Target, a putative phosphoglycerate mutase from Prevotellaceae: MTTLLLVRHGETVDNVNQILQGQTQGELNETGVEQAEKLARKLSNTHIDAFISSDLQRAEHTCKIIAEAHNKSFVTTPLLRERDWGGFTGEFIPSLKDKVWPDDVETLPQIKQRANLFLNLIAQQYPNQTVLAVGHGIINKAIQSVLYDKEMHEVEKMGNAEVRVLMVKGDWKGEKVKD

Starting design, a 63-residue minibinder: SESEDKLVSDILKGLQKQGVGDFTFDDLYEYVEEIIGIKDDSSDDDDELVESIARRLWEKLQQ

Predicted starting complex, target first:
């Protein structure tokens, strides 16, 4: 059994400006840094064995703030990256309402495949341990959807710097995510 | 509401240009959630808005 503390990165400049970030690096704003610091204090008495982050800067910065409060380093993985929005990446979100979707947007089955690989990785590498992982809005929904066998729309989107506690069985093989 | 009706109309125009193919309800829900930019900590009204818009789009795309 692995305890997963699943975190969404703190608020970014692009969140406030309604820019679709996708797999851009992103930058925490002042509120986002404060959110991560508050979460670090909330978790100060929680034992955490390992810290893992998306390799996008907004997630790394959030993870670094929390890990440093525990006197630990962290590792990164592209498995925790946000949905690749392809040609929509960097667009002003309100301008997208009536536009044609590019054919290079990552599909939900593809996102669920990454989520399942991540769950398998932590179940095998961190048996009987507590792992904190920093991801993003959609990938974090996909992780919960796969783990609990729920539809994506049945999982509430996480707020910035929200933490959720997930229990991953040690024999996690994952579910097929291709439909 | 008038703002909800406008959102449905705008999004429907984009989807109709694309041809919806094998879009699922989850595809619509996730797109709508991203487009309206819900960031609040726990607004049930926002979740209901996303669901309402996604259901309305789904119904129109099935016709």
């Amino acid at each position: 059994m692995t305890t997963l503390l699943l975190v969404r990165h703190g608020e970014t400049v692009d969140n406030v400006n309604q820019i679709l970030q996708g797999q851009t690096q992103g930058e925490l704003n002042e509120t986002g840094v404060e959110q991560a610091e508050k979460l670090a204090r909330k978790l100060s008495n929680t034992h955490i064995d390992a810290f893992i982050s998306s390799d996008l800067q907004r997630a790394e910065h959030t993870c670094k703030i929390i890990a440093e409060a525990h006197n630990k380093s962290f590792v990164t993985t592209p498995l925790l990256r946000e949905r690749d929005w392809g040609g929509f990446t960097g667009e002003f979100i309100p301008s997208l309402k009536d536009k044609v979707w590019p054919d290079d947007v990552e599909t939900l089955p593809q996102i669920k495949q990454r989520a399942n690989l991540f769950l398998n990785l932590i179940a095998q590498q961190y048996p009987n341990q507590t792992v904190l992982a920093v991801g993003h809005g959609i990938i974090n929904k996909a992780i919960q959807s796969v783990l609990y066998d729920k539809e994506m729309h049945e999982v509430e989107k996480m707020g910035n710097a929200e933490v959720r506690v997930l229990m991953v069985k040690g024999d996690w093989k994952g579910e097929k995510v291709k439909d | 509401s008038e703002s909800e009706d406008k959102l449905v109309s705008d999004i429907l125009k984009g989807l109709q240009k694309q041809g919806v193919g094998d879009f699922t309800f989850d595809d619509l829900y996730e797109y709508v959630e991203e487009i309206i930019g819900i960031k609040d900590d726990s607004s049930d009204d926002d979740d209901e808005l996303v669901e309402s818009i996604a259901r309305r789009l789904w119904e129109k795309l099935q016709q």

The site on the target combined nonpolar residues, including L96, V100, W101, L108 and M152, with polar and charged ones, including K97, K141, H153, E156 and K157. The binder approached it mainly with its first two helices. All structures and effects on binding below were estimates from a prediction model, not measurements. Each step made one or more swaps in the binder and was compared with the incumbent, the best design up to that point.

Step 1 combined K6E and Q18K in helix 1. K6 had no lasting contact with the target, while Q18 lay against the target's V100 and W101 and hydrogen-bonded to the W101 backbone. The pair was judged a heavy loser for predicted binding. No reliable complex emerged, and the two effects could not be separated from this step alone.

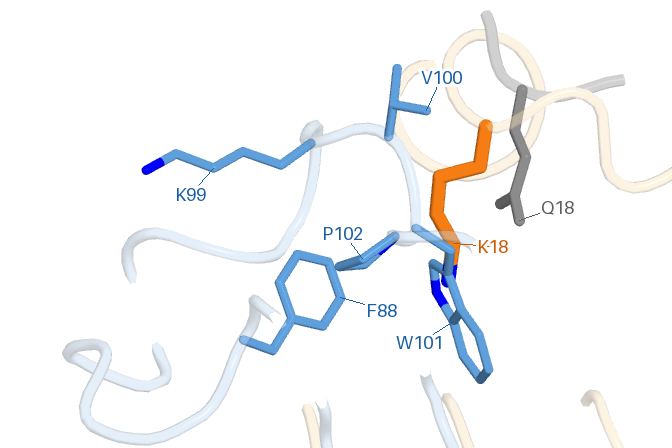
Q18K near the target's V100 and W101, with the old side chain gray, the new one orange and target residues blue. Each close-up shows one of several predicted models, with close polar atoms joined by dashes; the text goes by what most predictions agree on, which may be fewer bonds.

Step 2 introduced K13N in helix 1 and Y29F and E30P in helix 2. K13 grazed the target's D98, and Y29 rested on its H153. E30 touched the target's L108 and M152 and formed a salt bridge with its K141. Predicted binding was far weaker than the incumbent's, and the binder could not be placed with confidence. Proline may have distorted helix 2, although no swap was isolated.

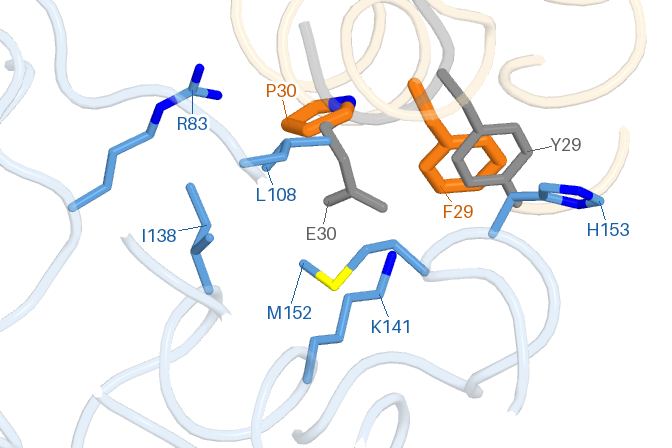
E30P and Y29F with the target's L108, K141, M152 and H153.

Step 3 applied Q18K alone, replacing the amide that hydrogen-bonded to the backbone of the target's W101. Relative to the incumbent, this made the modelled interaction much weaker, with no dependable pose. The swap was therefore enough to account for step 1. In this background, lysine apparently could not make up for the glutamine's contacts.

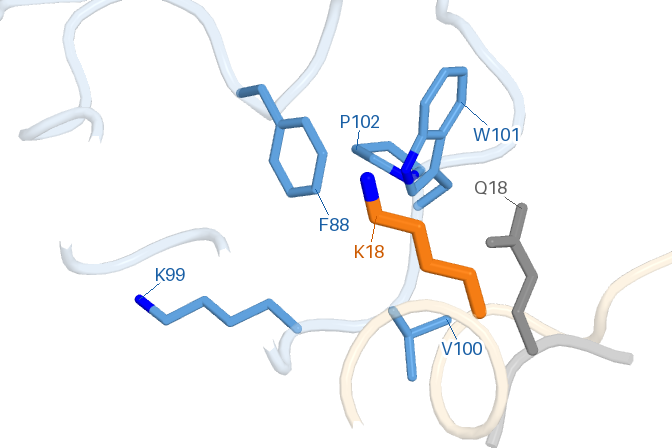
Q18K beside the target's V100, W101 and P102.

Step 4 made L7I in helix 1, where leucine leaned on the target's K97. By the model's reckoning, the variant bound about as well as the incumbent, which was retained. Isoleucine kept the contact, and the binder's D10 also settled against K97. Either aliphatic side chain seemed adequate beside the lysine's hydrocarbon stem.

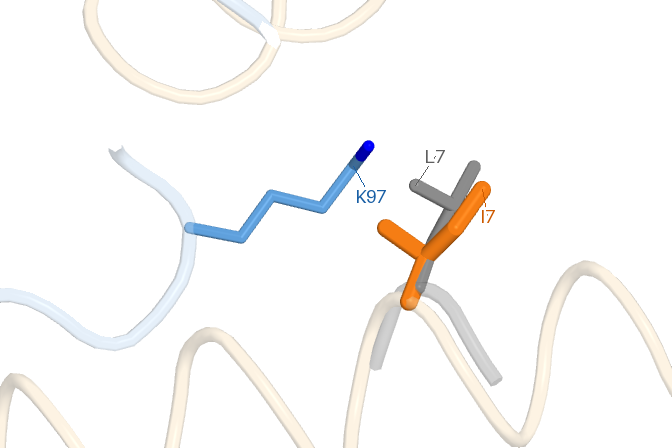
L7I next to the target's K97.

Step 5 combined D10S, F23A and K39L. D10, in helix 1, brushed the target's K97 and D98. Of the two loop residues, F23 lay against the target's W101 and K39 had no persistent partner. The model indicated that the set likely diminished binding greatly, and it gave no trustworthy complex. Removing a ring from beside the tryptophan was a plausible cause, though it was not tested alone.

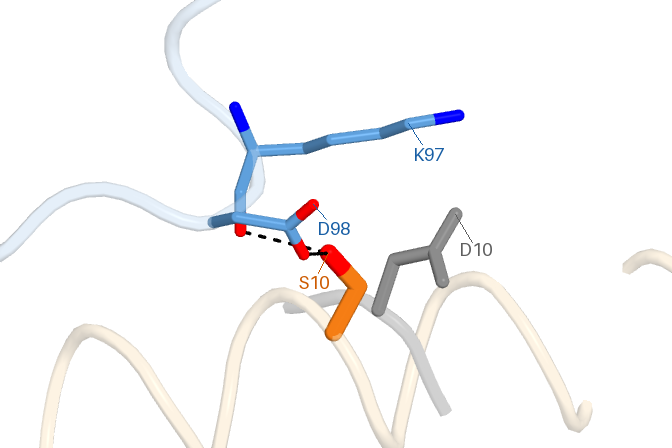
D10S with the target's K97 and D98.

Step 6 made Y29P, E34I and I35T, all in helix 2. Y29 contacted the target's H153, and I35 its L96 and K97. E34 touched the target's L20 and W85 and paired with its K157. With these swaps applied, predicted binding fell sharply and the pose became uncertain. A proline within the helix, a lost salt bridge and reduced nonpolar surface could each have contributed.

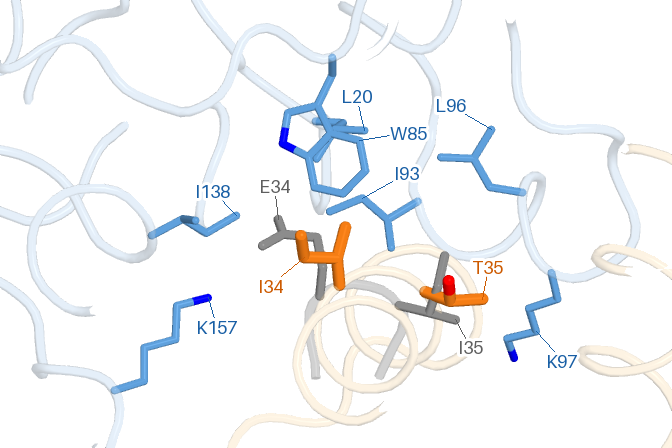
E34I and I35T among the target's L20, W85, L96, K97 and K157.

Step 7 paired F25Y and Y31E in helix 2. F25 rested on the target's H153, while Y31 lay against its W101 and hydrogen-bonded to its L96 backbone. This pair rated as a heavy loser for predicted binding and yielded no convincing pose. A carboxylate was probably ill suited to the nonpolar surroundings of position 31, but the hydroxyl added at 25 may also have mattered.

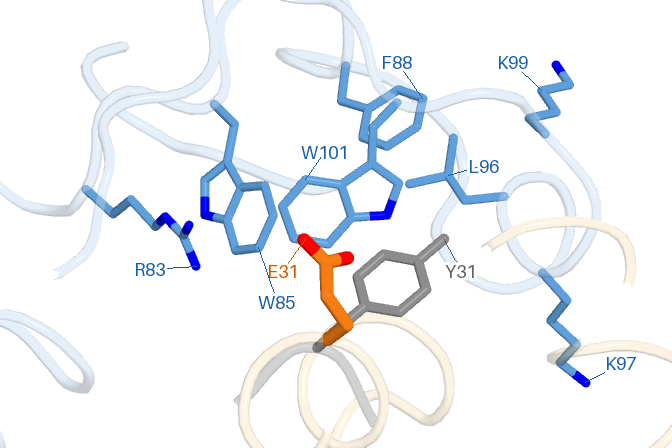
Y31E with the target's W85, F88, L96 and W101.

Step 8 made Y31F, keeping the ring that met the target's W101 and removing the hydroxyl directed at its L96 backbone. Predicted binding was stronger than the incumbent's, and the swap was carried forward. The hydrogen bond disappeared, and F31 packed against both L96 and W101. A wholly nonpolar ring evidently suited this patch better, perhaps because the bond had not repaid the cost of burying a hydroxyl.

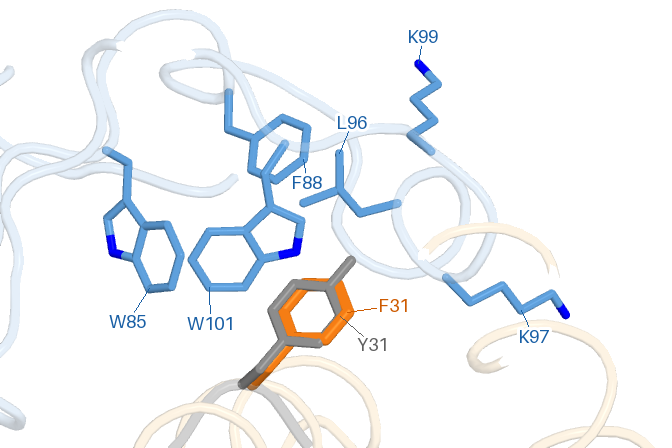
Y31F among the target's W85, F88, L96 and W101.

Step 9 combined F23W in the loop with E33F in helix 2. F23 touched the target's W101, and E33 formed a salt bridge with its K141 while lying along its K157. The swaps made the modelled interaction much weaker than the incumbent's, leaving no reliable pose. Losing an acid between two lysines was one possible cause, and crowding by the larger ring at 23 was another.

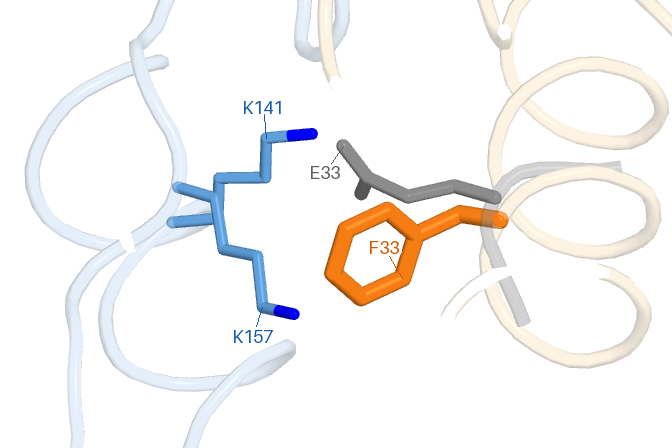
E33F with the target's K141 and K157.

Step 10 made K6E in helix 1 and D47K in helix 3. K6 had no regular partner, whereas D47 sat near a like charge, the target's E156. The model reckoned this variant the stronger binder, and it became the incumbent with both swaps. K47 formed a salt bridge with E156, and the binder's I11 gained a backbone-to-backbone hydrogen bond with the target's K97. E6 remained without a stable contact. Turning repulsion into attraction was the likeliest explanation, although D47K was not isolated.

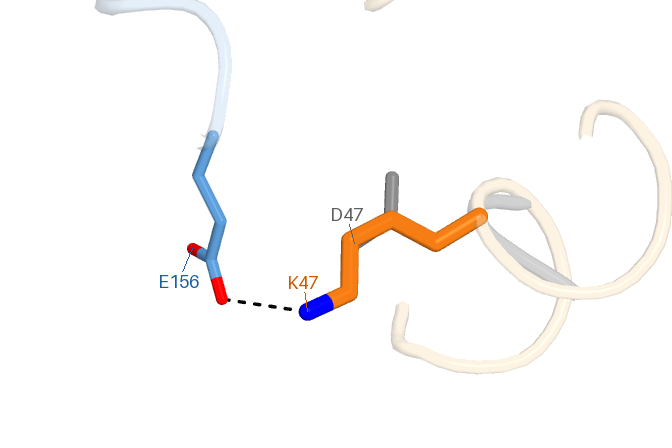
D47K beside the target's E156.

Step 11 made F25T in helix 2, replacing a ring that rested on the target's H153. According to the model, this likely diminished binding severely, and no credible complex formed. Threonine was probably too small to cover the histidine, and its branched side chain is also less favorable in a helix.

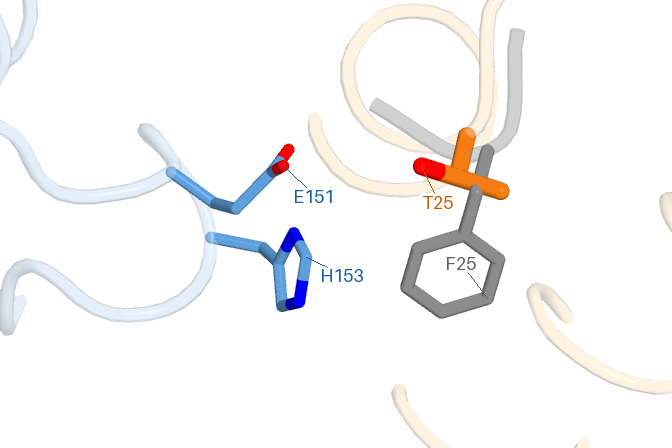
F25T with the target's E151 and H153.

Step 12 combined K17R, E30S and E34M. K17, in helix 1, touched the target's V100. E30 bridged to the target's K141 beside L108 and M152, and E34 bridged to its K157 beside L20 and W85. With all three applied, expected binding dropped steeply and the placement was unreliable. Two salt bridges were removed at once, and serine offered little packing in return, but the cause could not be assigned.

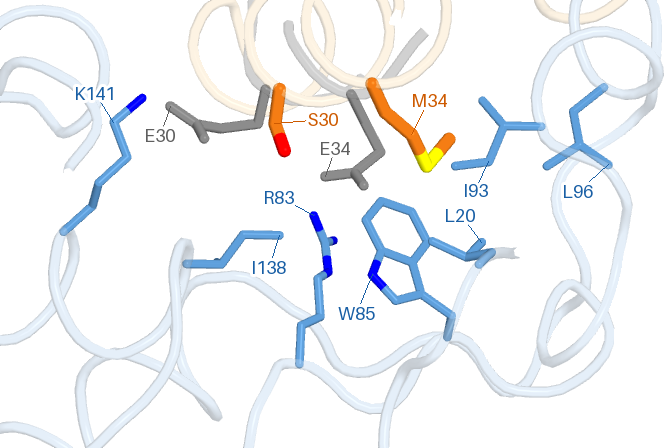
E34M and E30S near the target's L20, W85, I138 and K141.

Step 13 made Y29T, shortening the other helix 2 aromatic that lay on the target's H153. The swap was a decided loser for predicted binding, with no well-defined pose. As at position 25, a short side chain presumably could not replace the ring.

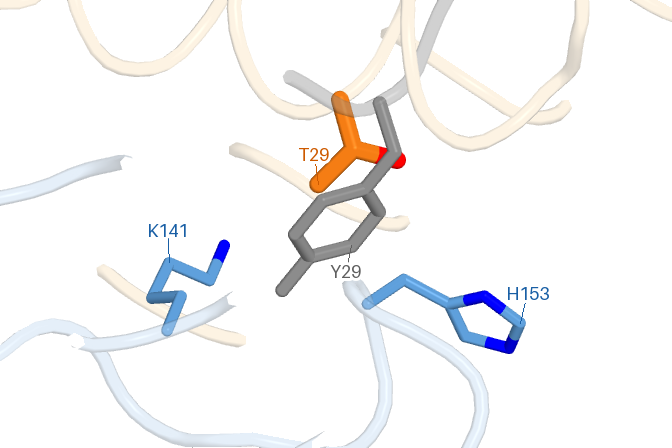
Y29T with the target's K141 and H153.

Step 14 made Y29W, placing a larger ring at the same contact with the target's H153. Predicted binding was far weaker than the incumbent's, and the complex was again uncertain. Together with step 13, this suggested a need for tyrosine's particular size or hydroxyl, beyond aromatic character alone.

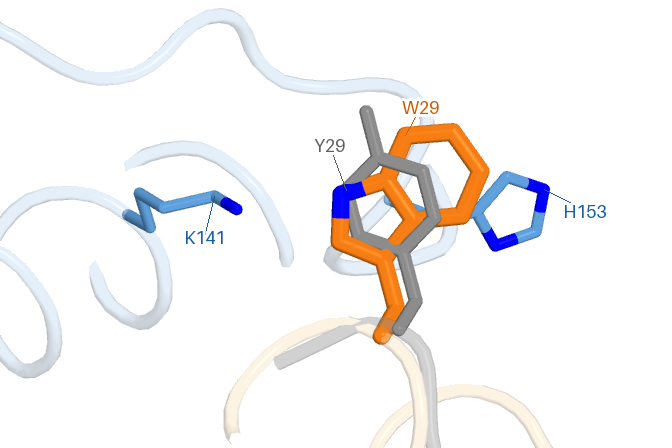
Y29W with the target's K141 and H153.

Step 15 made D26T in helix 2. D26 touched the target's M152 and hydrogen-bonded to the backbones of M152 and H153 and to the histidine itself, although it lay near the acidic E151. Relative to the incumbent, the swap made the modelled interaction much weaker. T26 hydrogen-bonded to the target's E151 and H153 and touched its L108, but both backbone bonds were gone. The binder's D27 replaced E30 against L108, and its L15 met the target's W101. The backbone bonds apparently mattered more than relief of the charge repulsion.

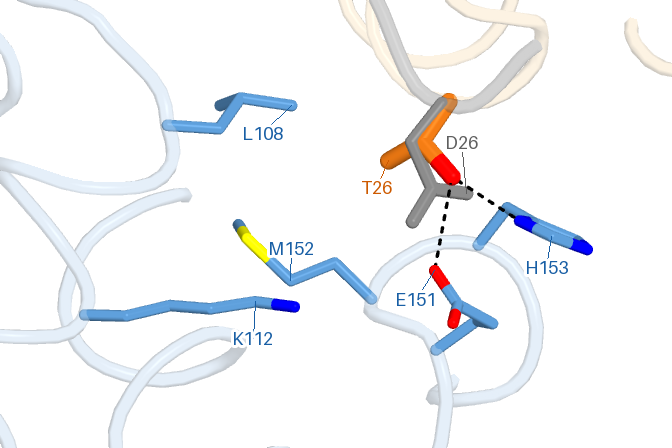
D26T among the target's L108, E151, M152 and H153.

Step 16 combined D10N and L15M in helix 1 with E34W in helix 2. In the incumbent, D10 formed a salt bridge with the target's K97, L15 skimmed its W101, and E34 paired with its K157 beside L20 and W85. By the model's reckoning, the variant was a far weaker binder, with no secure pose. The loss of two ion pairs or the bulk of tryptophan could have been responsible.

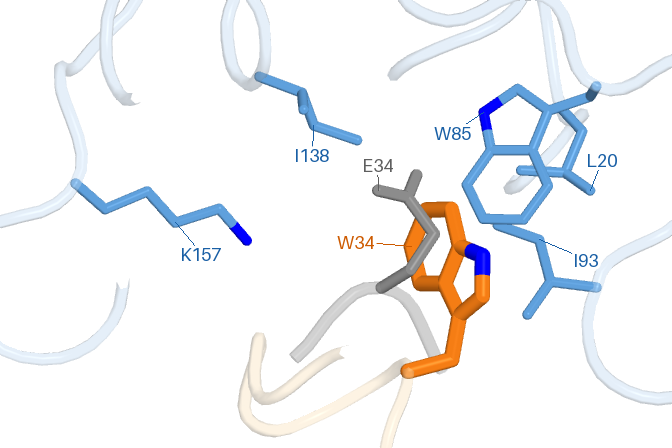
E34W with the target's L20, W85 and K157.

Step 17 made E30Q, neutralizing the acid that paired with the target's K141 and lay against its L108 and M152. The model suggested that this likely diminished binding. Q30 touched the same three residues, but the salt bridge became a hydrogen bond. Glutamine thus seemed to give up the charge attraction without adding nonpolar contact.

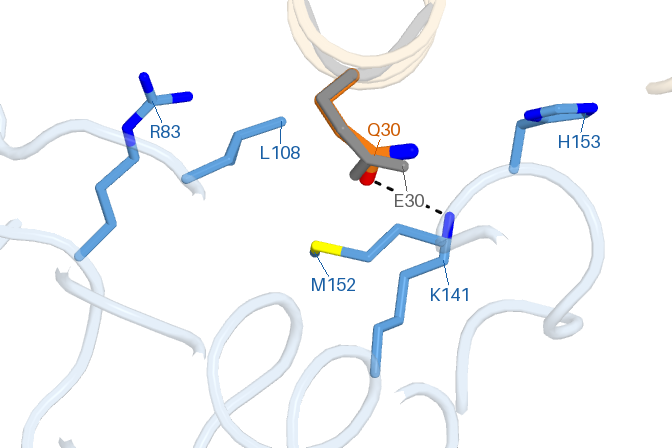
Q30 in place of E30, beside the target's L108, K141 and M152.

Step 18 combined G14N and Q18K in helix 1 with E30I in helix 2. G14 only grazed the target's D98, K99 and V100. Q18 still touched the target's V100 and bonded to its W101 backbone, and E30 still bridged to its K141. With these swaps applied, predicted binding went up, and all three were kept.

N14 hydrogen-bonded to the target's K97 backbone and contacted D98 and K99. K18 lay on the target's W101 and formed a salt bridge with D103. I30 gave up the ion pair but packed against the target's L108, I138, K141 and M152. Elsewhere, the binder's F31 reached the target's F88 and D27 met its L108. Against these gains, the binder's I11 lost its backbone bond, I35 lost contact with the target's I93, and D10 came near the like-charged D98.

Added nonpolar packing may explain why isoleucine was accommodated at 30 where glutamine was not. Since Q18K alone had been strongly unfavorable in the starting design, its effect seemed to depend on the other changes. No single swap could be credited.

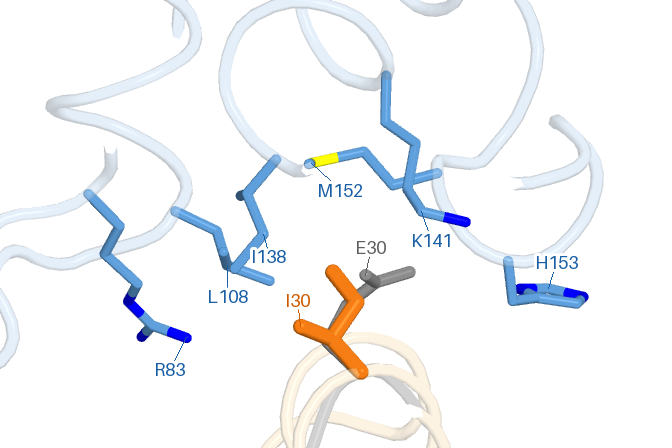
E30I among the target's L108, I138, K141 and M152.

The best design carried K6E, G14N, Q18K, E30I, Y31F and D47K. It had a confidently modelled interface and was predicted to bind far better than the start.

Final design: SESEDELVSDILKNLQKKGVGDFTFDDLYIFVEEIIGIKDDSSDDDKELVESIARRLWEKLQQ

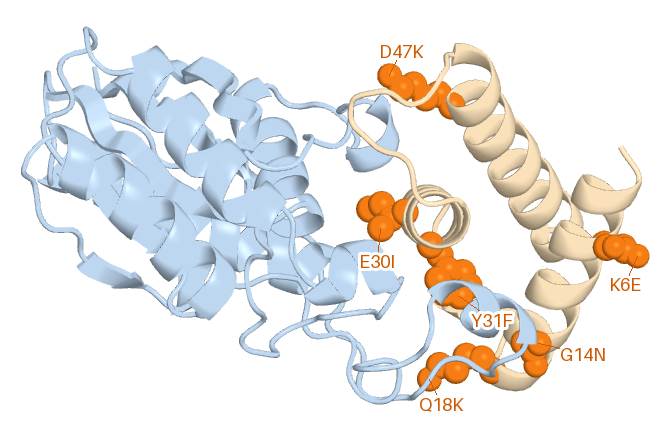
The final complex, with the target pale blue, the binder pale orange and side chains that differ from the start as orange spheres.

Overall, the predictions favored a nonpolar center on helix 2. Phenylalanine at binder position 31 faced the target's W85, F88, L96 and W101, with the binder's L15, F23 and I35 adding packing nearby. At the target's H153, they favored keeping the binder's F25 and Y29 for their rings and D26 for its backbone hydrogen bonds. Binder position 30 suited either an acid paired with the target's K141 or, alongside N14 and K18, an isoleucine reaching its L108 and I138.

Around that center, the predictions favored complementary charge. The binder's D10, D27, E33 and E34 paired with the target's K97, R83, K141 and K157, and its K18 and K47 with the target's D103 and E156, although these pairs were not tested individually. Position 7 accepted leucine or isoleucine. The predictions argued against threonine at 25, 26 or 29, tryptophan at 29, glutamine at 30, and Q18K by itself. Prolines in helix 2, an acid at 31 and removal of the acids at 33 or 34 also appeared unfavorable, but only on the evidence of combined swaps.